Designing a nanobody against a DNA-packaging protein

Target, a DNA-packaging protein: MAADTTTLTEKMRAALRISSTSEKITEEINDCIAACKMDLQDVGVKKLDETDALIIRAITLYCKAEFGYSDKSEQFWKSYECLKTHLSLSSEYTGGETPDSTDDEVNEEDIKNLFG

Starting nanobody, numbered sequentially along the chain: EVQLLESGGGEVQPGGSLRLSCAASGFDVSYSWMSWYRQAPGKQREWVSTIKISGRIYYAESVKGRFTISRDNAKNTLYLQMSSLRAEDTAVYYCARVGGFYGSSVEEGDADVWGQGTLVTVKP

Here is the predicted structure of the unmutated complex.
Amino acid sequence: MAADTTTLTEKMRAALRISSTSEKITEEINDCIAACKMDLQDVGVKKLDETDALIIRAITLYCKAEFGYSDKSEQFWKSYECLKTHLSLSSEYTGGETPDSTDDEVNEEDIKNLFG
Amino acid sequence: EVQLLESGGGEVQPGGSLRLSCAASGFDVSYSWMSWYRQAPGKQREWVSTIKISGRIYYAESVKGRFTISRDNAKNTLYLQMSSLRAEDTAVYYCARVGGFYGSSVEEGDADVWGQGTLVTVKP
């Protein structure tokens, strides 16, 4: 972790086996990363840490599906959808949106009750 | 066999609308980039729109706001809804499956399956 200075863009370039460093190709990779994050946000994923192993895997699968030839794109996309579903059902990745995670509201009432 | 069959072309007045259809067989449109291209008489074929596997959609600047690409995965069919048509939209429209993106722009993808094309004529 401390030794990994490779940007997510550089990780995706390597995973996609793209040698070009042109600005247009780099922009398309960055757009793909951003699109994946938006798709995860749309299903309630809030922990989008670019150093998190599962987030990196989700982005990698998404980008491989979107850049690859169709004989493997189906496998990558299905794997992405499976991981997305897993993340959307995980309180760690959704920020604990269960009834038990209303901390802001509970904290204020707890303070009032403590002094009251 | 992998095939793309376009339909819905025809003549229309300026400002009019048409909906093009592209029925796919031999593969699943939901796991491919699907694109529309067009070729006006005497001109090079140009990219019009792409829908990616994720459902993300891209348009050429010349058609943005007037054309809508969509797909119906259950019917394995790609659509192009065209509105506010202009004389410069006159072209043969082609449905295509893009076989590789290679990290280039959406408009530079390599189509590996083409339909026969459907003619759209916007009368002056």

All structures and binding outcomes described here are computed predictions, not measurements.

1. The first mutant combines Y31V, S54G and D112E. In the starting nanobody, Tyr31 of CDR1 rests against the target's helical Glu74, Trp77 and Lys78. Ser54 of CDR2 hydrogen-bonds to target Tyr62 and Glu66 and touches Trp77, while Asp112 of CDR3 has no consistent partner. Predicted binding is far weaker, and the starting sequence remains the working design. No reliable bound arrangement emerges. Losing the aromatic ring or the serine hydroxyl could be responsible, but their effects cannot be separated here.

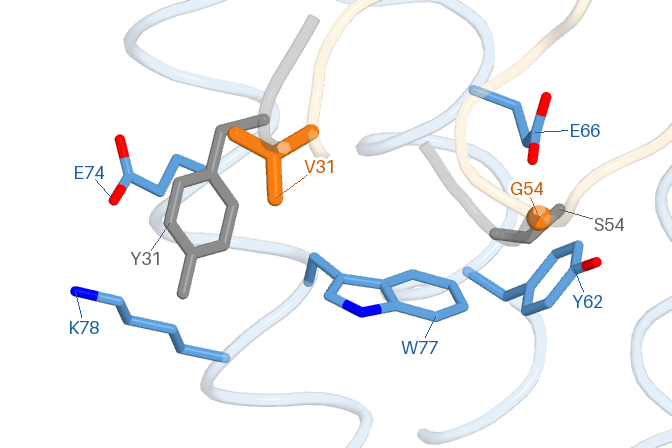
S54G and Y31V near target Tyr62, Glu66, Glu74, Trp77 and Lys78, with old side chains gray, new ones orange and target residues blue. These views use one predicted model apiece and draw its polar contacts as dashes; a bond that most other predictions lack is treated as absent in the text.

2. Next come Y31L, I53V and S54Y. Tyr31 and Ser54 both touch target Trp77, as does Ile53 of CDR2, which also meets target Ser73 and bonds to Glu66 through its backbone. This mutant is a much poorer predicted binder and cannot be placed with confidence. All three mutations alter the surface facing Trp77, so a disturbed fit there is plausible.

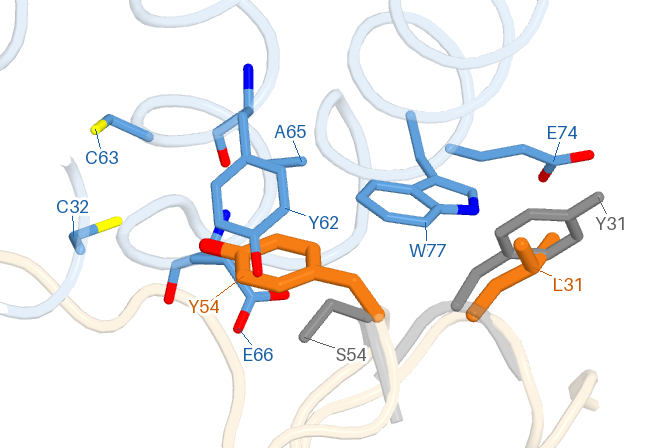
S54Y and Y31L, overlaid on the working design's pose, near target Tyr62, Glu66, Glu74 and Trp77.

3. R56K exchanges one positive side chain for another in CDR2, where Arg56 lies against target Ala35. The exchange is computed to be highly unfavorable, leaving the binding mode uncertain. Charge alone seems insufficient, and arginine's longer reach or flat guanidinium group may matter.

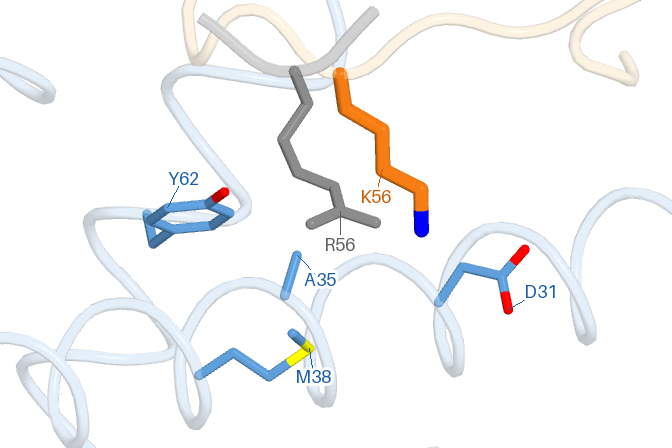
R56K beside target Asp31, Ala35, Met38 and Tyr62.

4. Y31A removes the CDR1 ring that covers target Glu74, Trp77 and Lys78. By the score, the mutant is far inferior, and it has no dependable pose. A broad aromatic side chain is probably needed against this helix, which also fits the results for the mutants containing valine or leucine here.

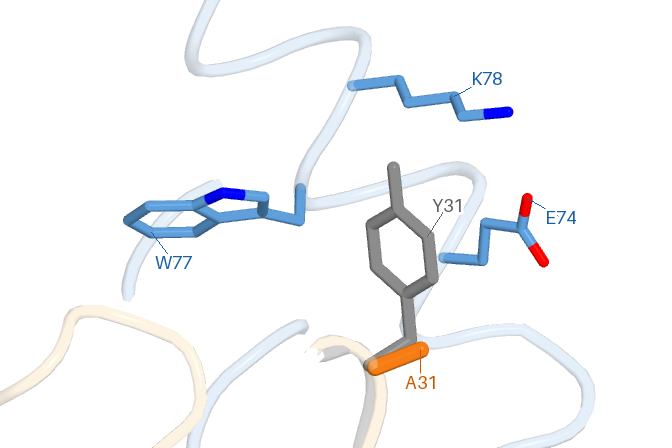
Y31A, overlaid on the working design's pose, facing target Glu74, Trp77 and Lys78.

5. K52Y puts a neutral aromatic residue in place of the CDR2 lysine that touches target Glu66. Predicted binding becomes much weaker, with no well-defined complex. This acidic part of the target likely prefers a flexible, positive side chain to a rigid ring.

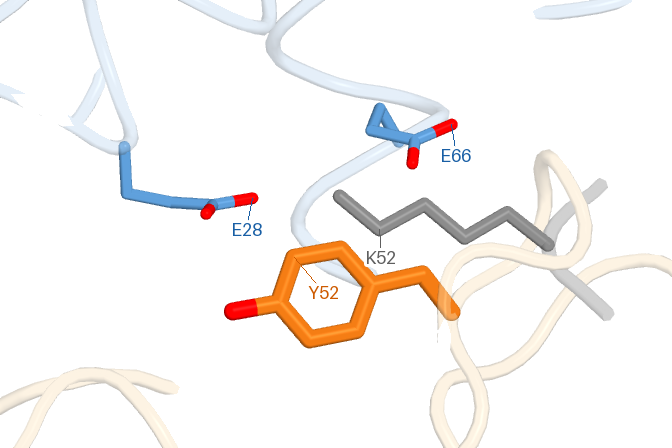
K52Y with target Glu28 and Glu66.

6. D28P, K52R and G100F change one residue in each CDR. The binder's Asp28 has no regular contact, Lys52 touches target Glu66, and Gly100 only grazes target Tyr69. Predicted binding is stronger, and this mutant becomes the working design. Arg52 keeps the Glu66 contact and forms a salt bridge with target Glu28. Phe100 settles against target Leu16 and Phe67, and its backbone bonds to that of Tyr69, whereas Pro28 hardly reaches target Glu74. Elsewhere, binder Ile53 gains contact with Glu66, Arg97 leans on Tyr69, and Val98 adds a backbone bond to Tyr69. Charge pairing and hydrophobic burial are likely contributors, although no mutation is tested alone.

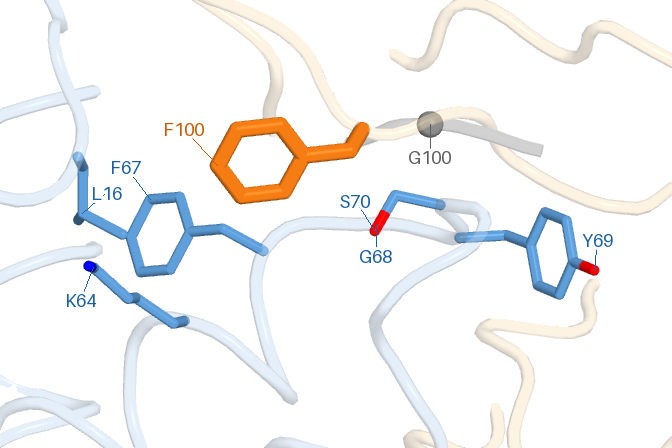
G100F among target Leu16, Phe67, Gly68 and Tyr69.

7. S32R, W33S and S105Y are made together. In CDR1, Ser32 touches target Tyr69 and Trp33 covers target Phe67 and Gly68; Ser105 of CDR3 has no lasting contact. The result is a poorer predicted binder than the working design. The nanobody shifts, Arg32 finds no stable partner, and Ser33 only brushes target Glu66. Tyr105 reaches target Ile18, Glu28 and Phe67, hydrogen-bonding to Glu28, and binder Phe100 and Phe101 gain contacts too. However, binder Arg97 and Val98 let go of Tyr69. Losses around that loop may outweigh the gains, but the responsible mutation is unclear.

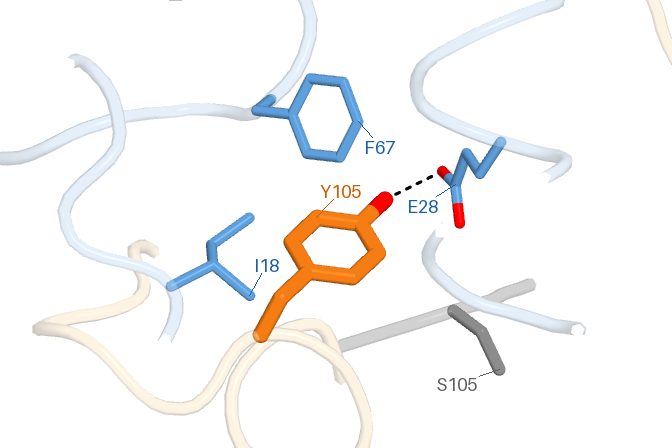
S105Y near target Ile18, Glu28 and Phe67, with the earlier binder superimposed on the new pose.

8. R52Y replaces the arginine that pairs with target Glu28 and touches Glu66. The mutation is computed to be strongly unfavorable, and no trustworthy pose results. Tyrosine now compares poorly with both lysine and arginine, supporting the inference that position 52 needs a positive charge near these glutamates.

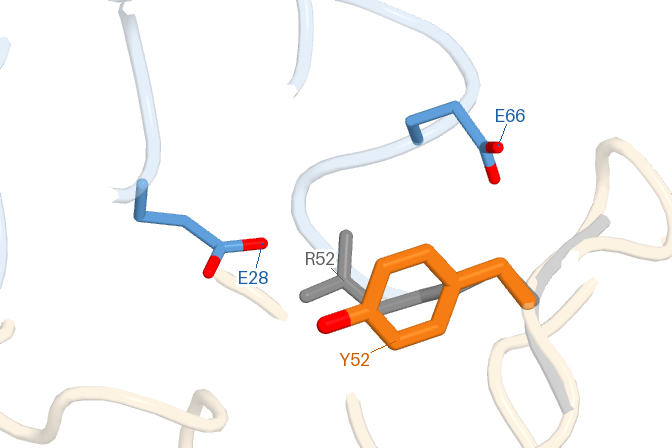
R52Y, overlaid on the working design's pose, beside target Glu28 and Glu66.

9. Y102F removes just the hydroxyl from a CDR3 tyrosine resting on target Ile18. Predicted binding is far weaker. Phe102 makes only glancing contact with target Ile18 and Ser20, and binder Arg97 and Val98 lose target Tyr69. Binder Arg56 also trades its contact with target Ala35 for a salt bridge to Glu28. The hydroxyl may help position CDR3, though the contacts do not show why it matters so much.

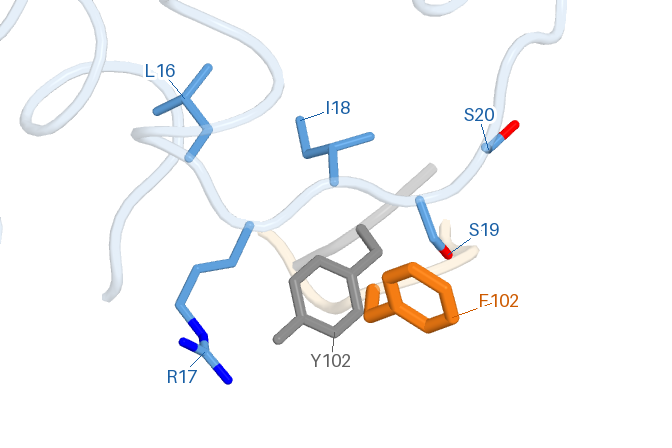
Y102F alongside target Leu16, Arg17, Ile18, Ser19 and Ser20.

10. This mutant carries R52Y, S54N and Y102V. Arg52 pairs with target Glu28, Ser54 bonds to target Glu66 beside Tyr62 and Trp77, and Tyr102 touches target Ile18. The combination is greatly inferior by the score, and its placement is unresolved. R52Y alone has a similar effect, so little can be concluded about the other two mutations.

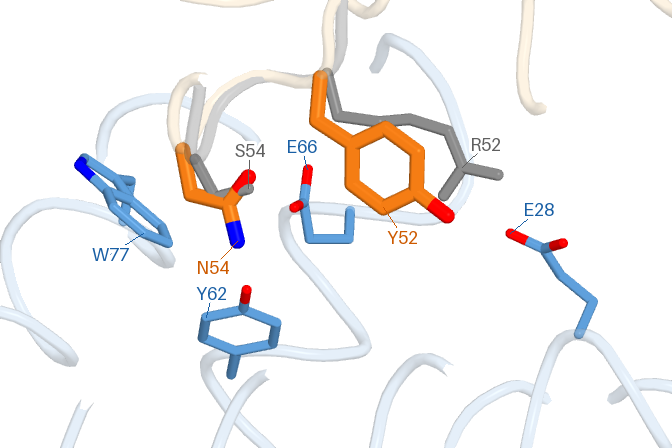
S54N and R52Y, overlaid on the working design's pose, with target Glu28, Tyr62, Glu66 and Trp77.

11. S105W introduces a large ring system at a CDR3 position where serine makes no persistent contact. The mutant is a far poorer predicted binder. Trp105 reaches target Ile25 and Glu28, but binder Ile53 loses target Ser73, and binder Val98 loses its backbone bond to Tyr69. As in the mutant containing Tyr105, new local contacts accompany losses elsewhere, suggesting that bulk here disturbs how the nanobody sits.

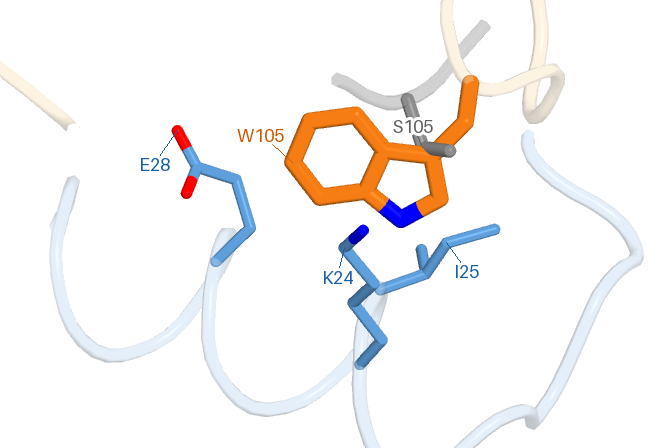
S105W near target Lys24, Ile25 and Glu28, with the earlier binder superimposed on the new pose.

12. I53V, F100L and S105Y come next. Ile53 fits against target Ala65, Glu66, Ser73 and Trp77, Phe100 meets target Leu16 and Phe67, and Ser105 has no fixed partner. Predicted binding is much weaker, and no convincing complex is found. Shrinking two hydrophobic side chains while enlarging position 105 may spoil the fit, though any one of these changes could dominate.

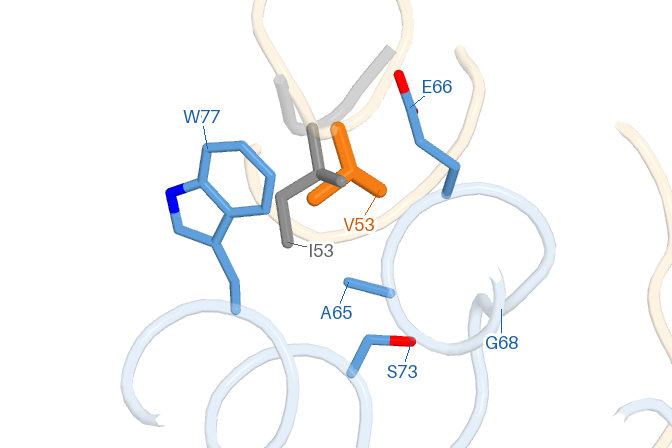
I53V with target Ala65, Glu66, Gly68, Ser73 and Trp77.

13. W33S is now made alone, removing the CDR1 indole that lies over target Phe67 and Gly68. The mutant is superior by the score and becomes the working design. Ser33 hydrogen-bonds to the backbone of target Glu66, and the pose shifts. Binder Arg52 gains target Phe67, binder Tyr58 touches and hydrogen-bonds to target Asp31, and Phe100 now sits among target Ile18, Ile25, Glu28, Ile29 and Phe67. Binder Ile53 gives up Ser73, and Val98 its bond to Tyr69, so those contacts appear dispensable in this pose. The smaller residue probably lets the loops settle more snugly. Mutant 7's weaker predicted binding therefore seems to arise from S32R, S105Y or the combination.

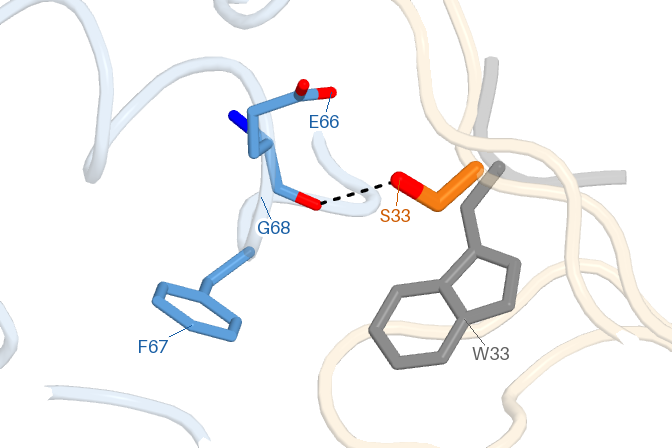
W33S next to target Glu66, Phe67 and Gly68.

14. S33W, R52K and F100G restore three starting residues. Ser33 and Arg52 bond to the backbone of target Glu66, Arg52 also pairs with Glu28, and Phe100 occupies the largely hydrophobic patch around target Ile25. The reversal is computed to be very unfavorable. In a shifted pose, Trp33 still bonds to Glu66 and Lys52 still pairs with Glu28, but Gly100 merely skims target Gly68. Binder Phe101 picks up Phe67, while Ile53 loses some packing and Tyr58 its hydrogen bond. Removing the Phe100 ring is a plausible cause, although it is not isolated.

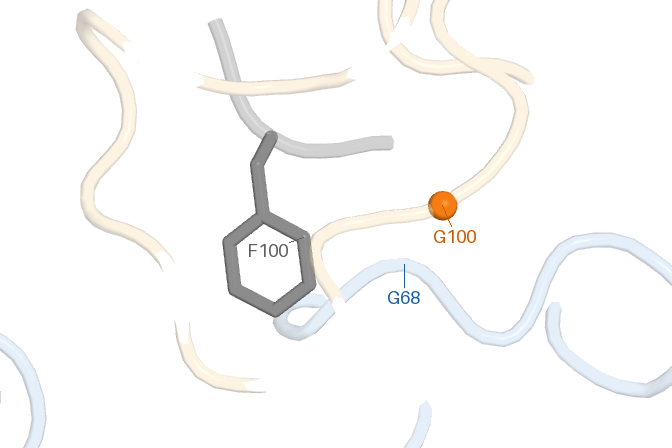
F100G near target Gly68, with the earlier binder superimposed on the new pose.

15. Y58A, Y102D and D112S alter three separate contact points. Tyr58 of CDR2 bonds to target Asp31, Tyr102 now lies against target Lys24 and Glu28, and Asp112 touches target Tyr69. Predicted binding is weaker. Neither Ala58 nor Asp102 keeps a regular contact, and Ser112 scarcely reaches Tyr69. The shorter side chains probably cannot span the gaps, and Glu28 may also repel Asp102.

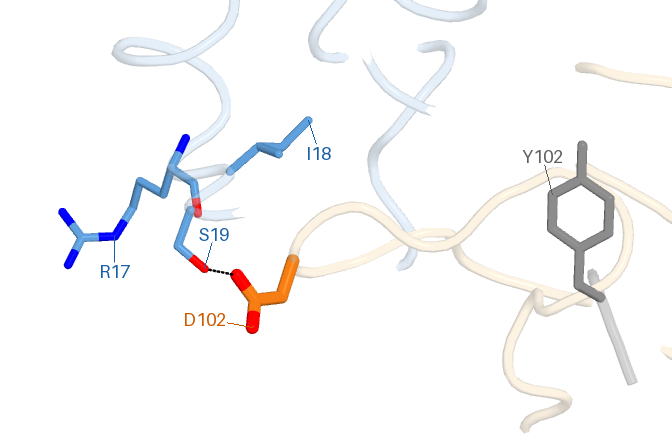
Y102D near target Arg17, Ile18 and Ser19, with the earlier binder superimposed on the new pose.

16. I53L moves the branch point of a CDR2 side chain that contacts target Ala65, Glu66 and Trp77. The mutant is a poorer predicted binder. Leu53 retains Ala65, Trp77 and the backbone bond to Glu66, but its packing moves from Glu66 to Ser73. Its neighbor Ser54 loses both its hydrogen bond and its packing with target Tyr62. Isoleucine's shape may thus help hold the adjacent serine in place.

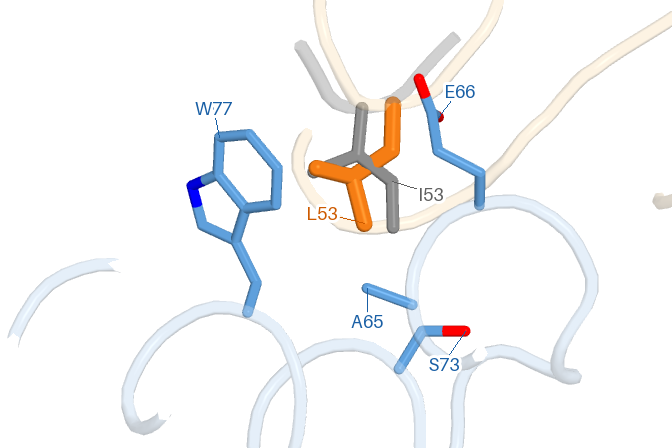
I53L among target Ala65, Glu66, Ser73 and Trp77.

The best design overall is mutant 13, which carries D28P, W33S, K52R and G100F. Its predicted binding is far stronger than that of the starting nanobody, and its interface is modelled with confidence.

Final sequence: EVQLLESGGGEVQPGGSLRLSCAASGFPVSYSSMSWYRQAPGKQREWVSTIRISGRIYYAESVKGRFTISRDNAKNTLYLQMSSLRAEDTAVYYCARVGFFYGSSVEEGDADVWGQGTLVTVKP

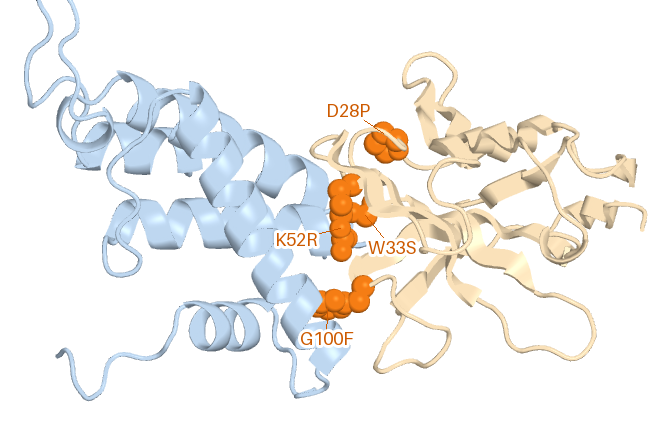
The final complex, with the target pale blue, the binder pale orange and the side chains from D28P, W33S, K52R and G100F as orange spheres.

The predictions favor a binder that meets this target's acidic helices with positive charges and hydrogen bonds, chiefly from CDR2. Arg52 pairs with target Glu28, while Arg56 and Tyr58 engage target Asp31. Target Glu66 is the hub, hydrogen-bonded by the binder's Ser33, Arg52, Ser54 and the backbone of Ile53. At position 33, a small serine is preferred to tryptophan, at least alongside Arg52 and Phe100.

Around this polar center, the predictions favor well-fitted aromatic and branched side chains. Binder Tyr31 and Ile53 cover target Trp77, and Phe100 fills the patch formed by target Ile18, Ile25, Ile29 and Phe67. Binder Phe101 and Tyr102 lie against target Glu28, while Arg97, Asp110 and Asp112 hold the target's loop residue Tyr69.

The single mutations argue against alanine at binder position 31, tyrosine at 52 and tryptophan at 105. Even the conservative R56K, Y102F and I53L weaken predicted binding, so the exact shape and chemistry of these side chains appear to matter more than their general class.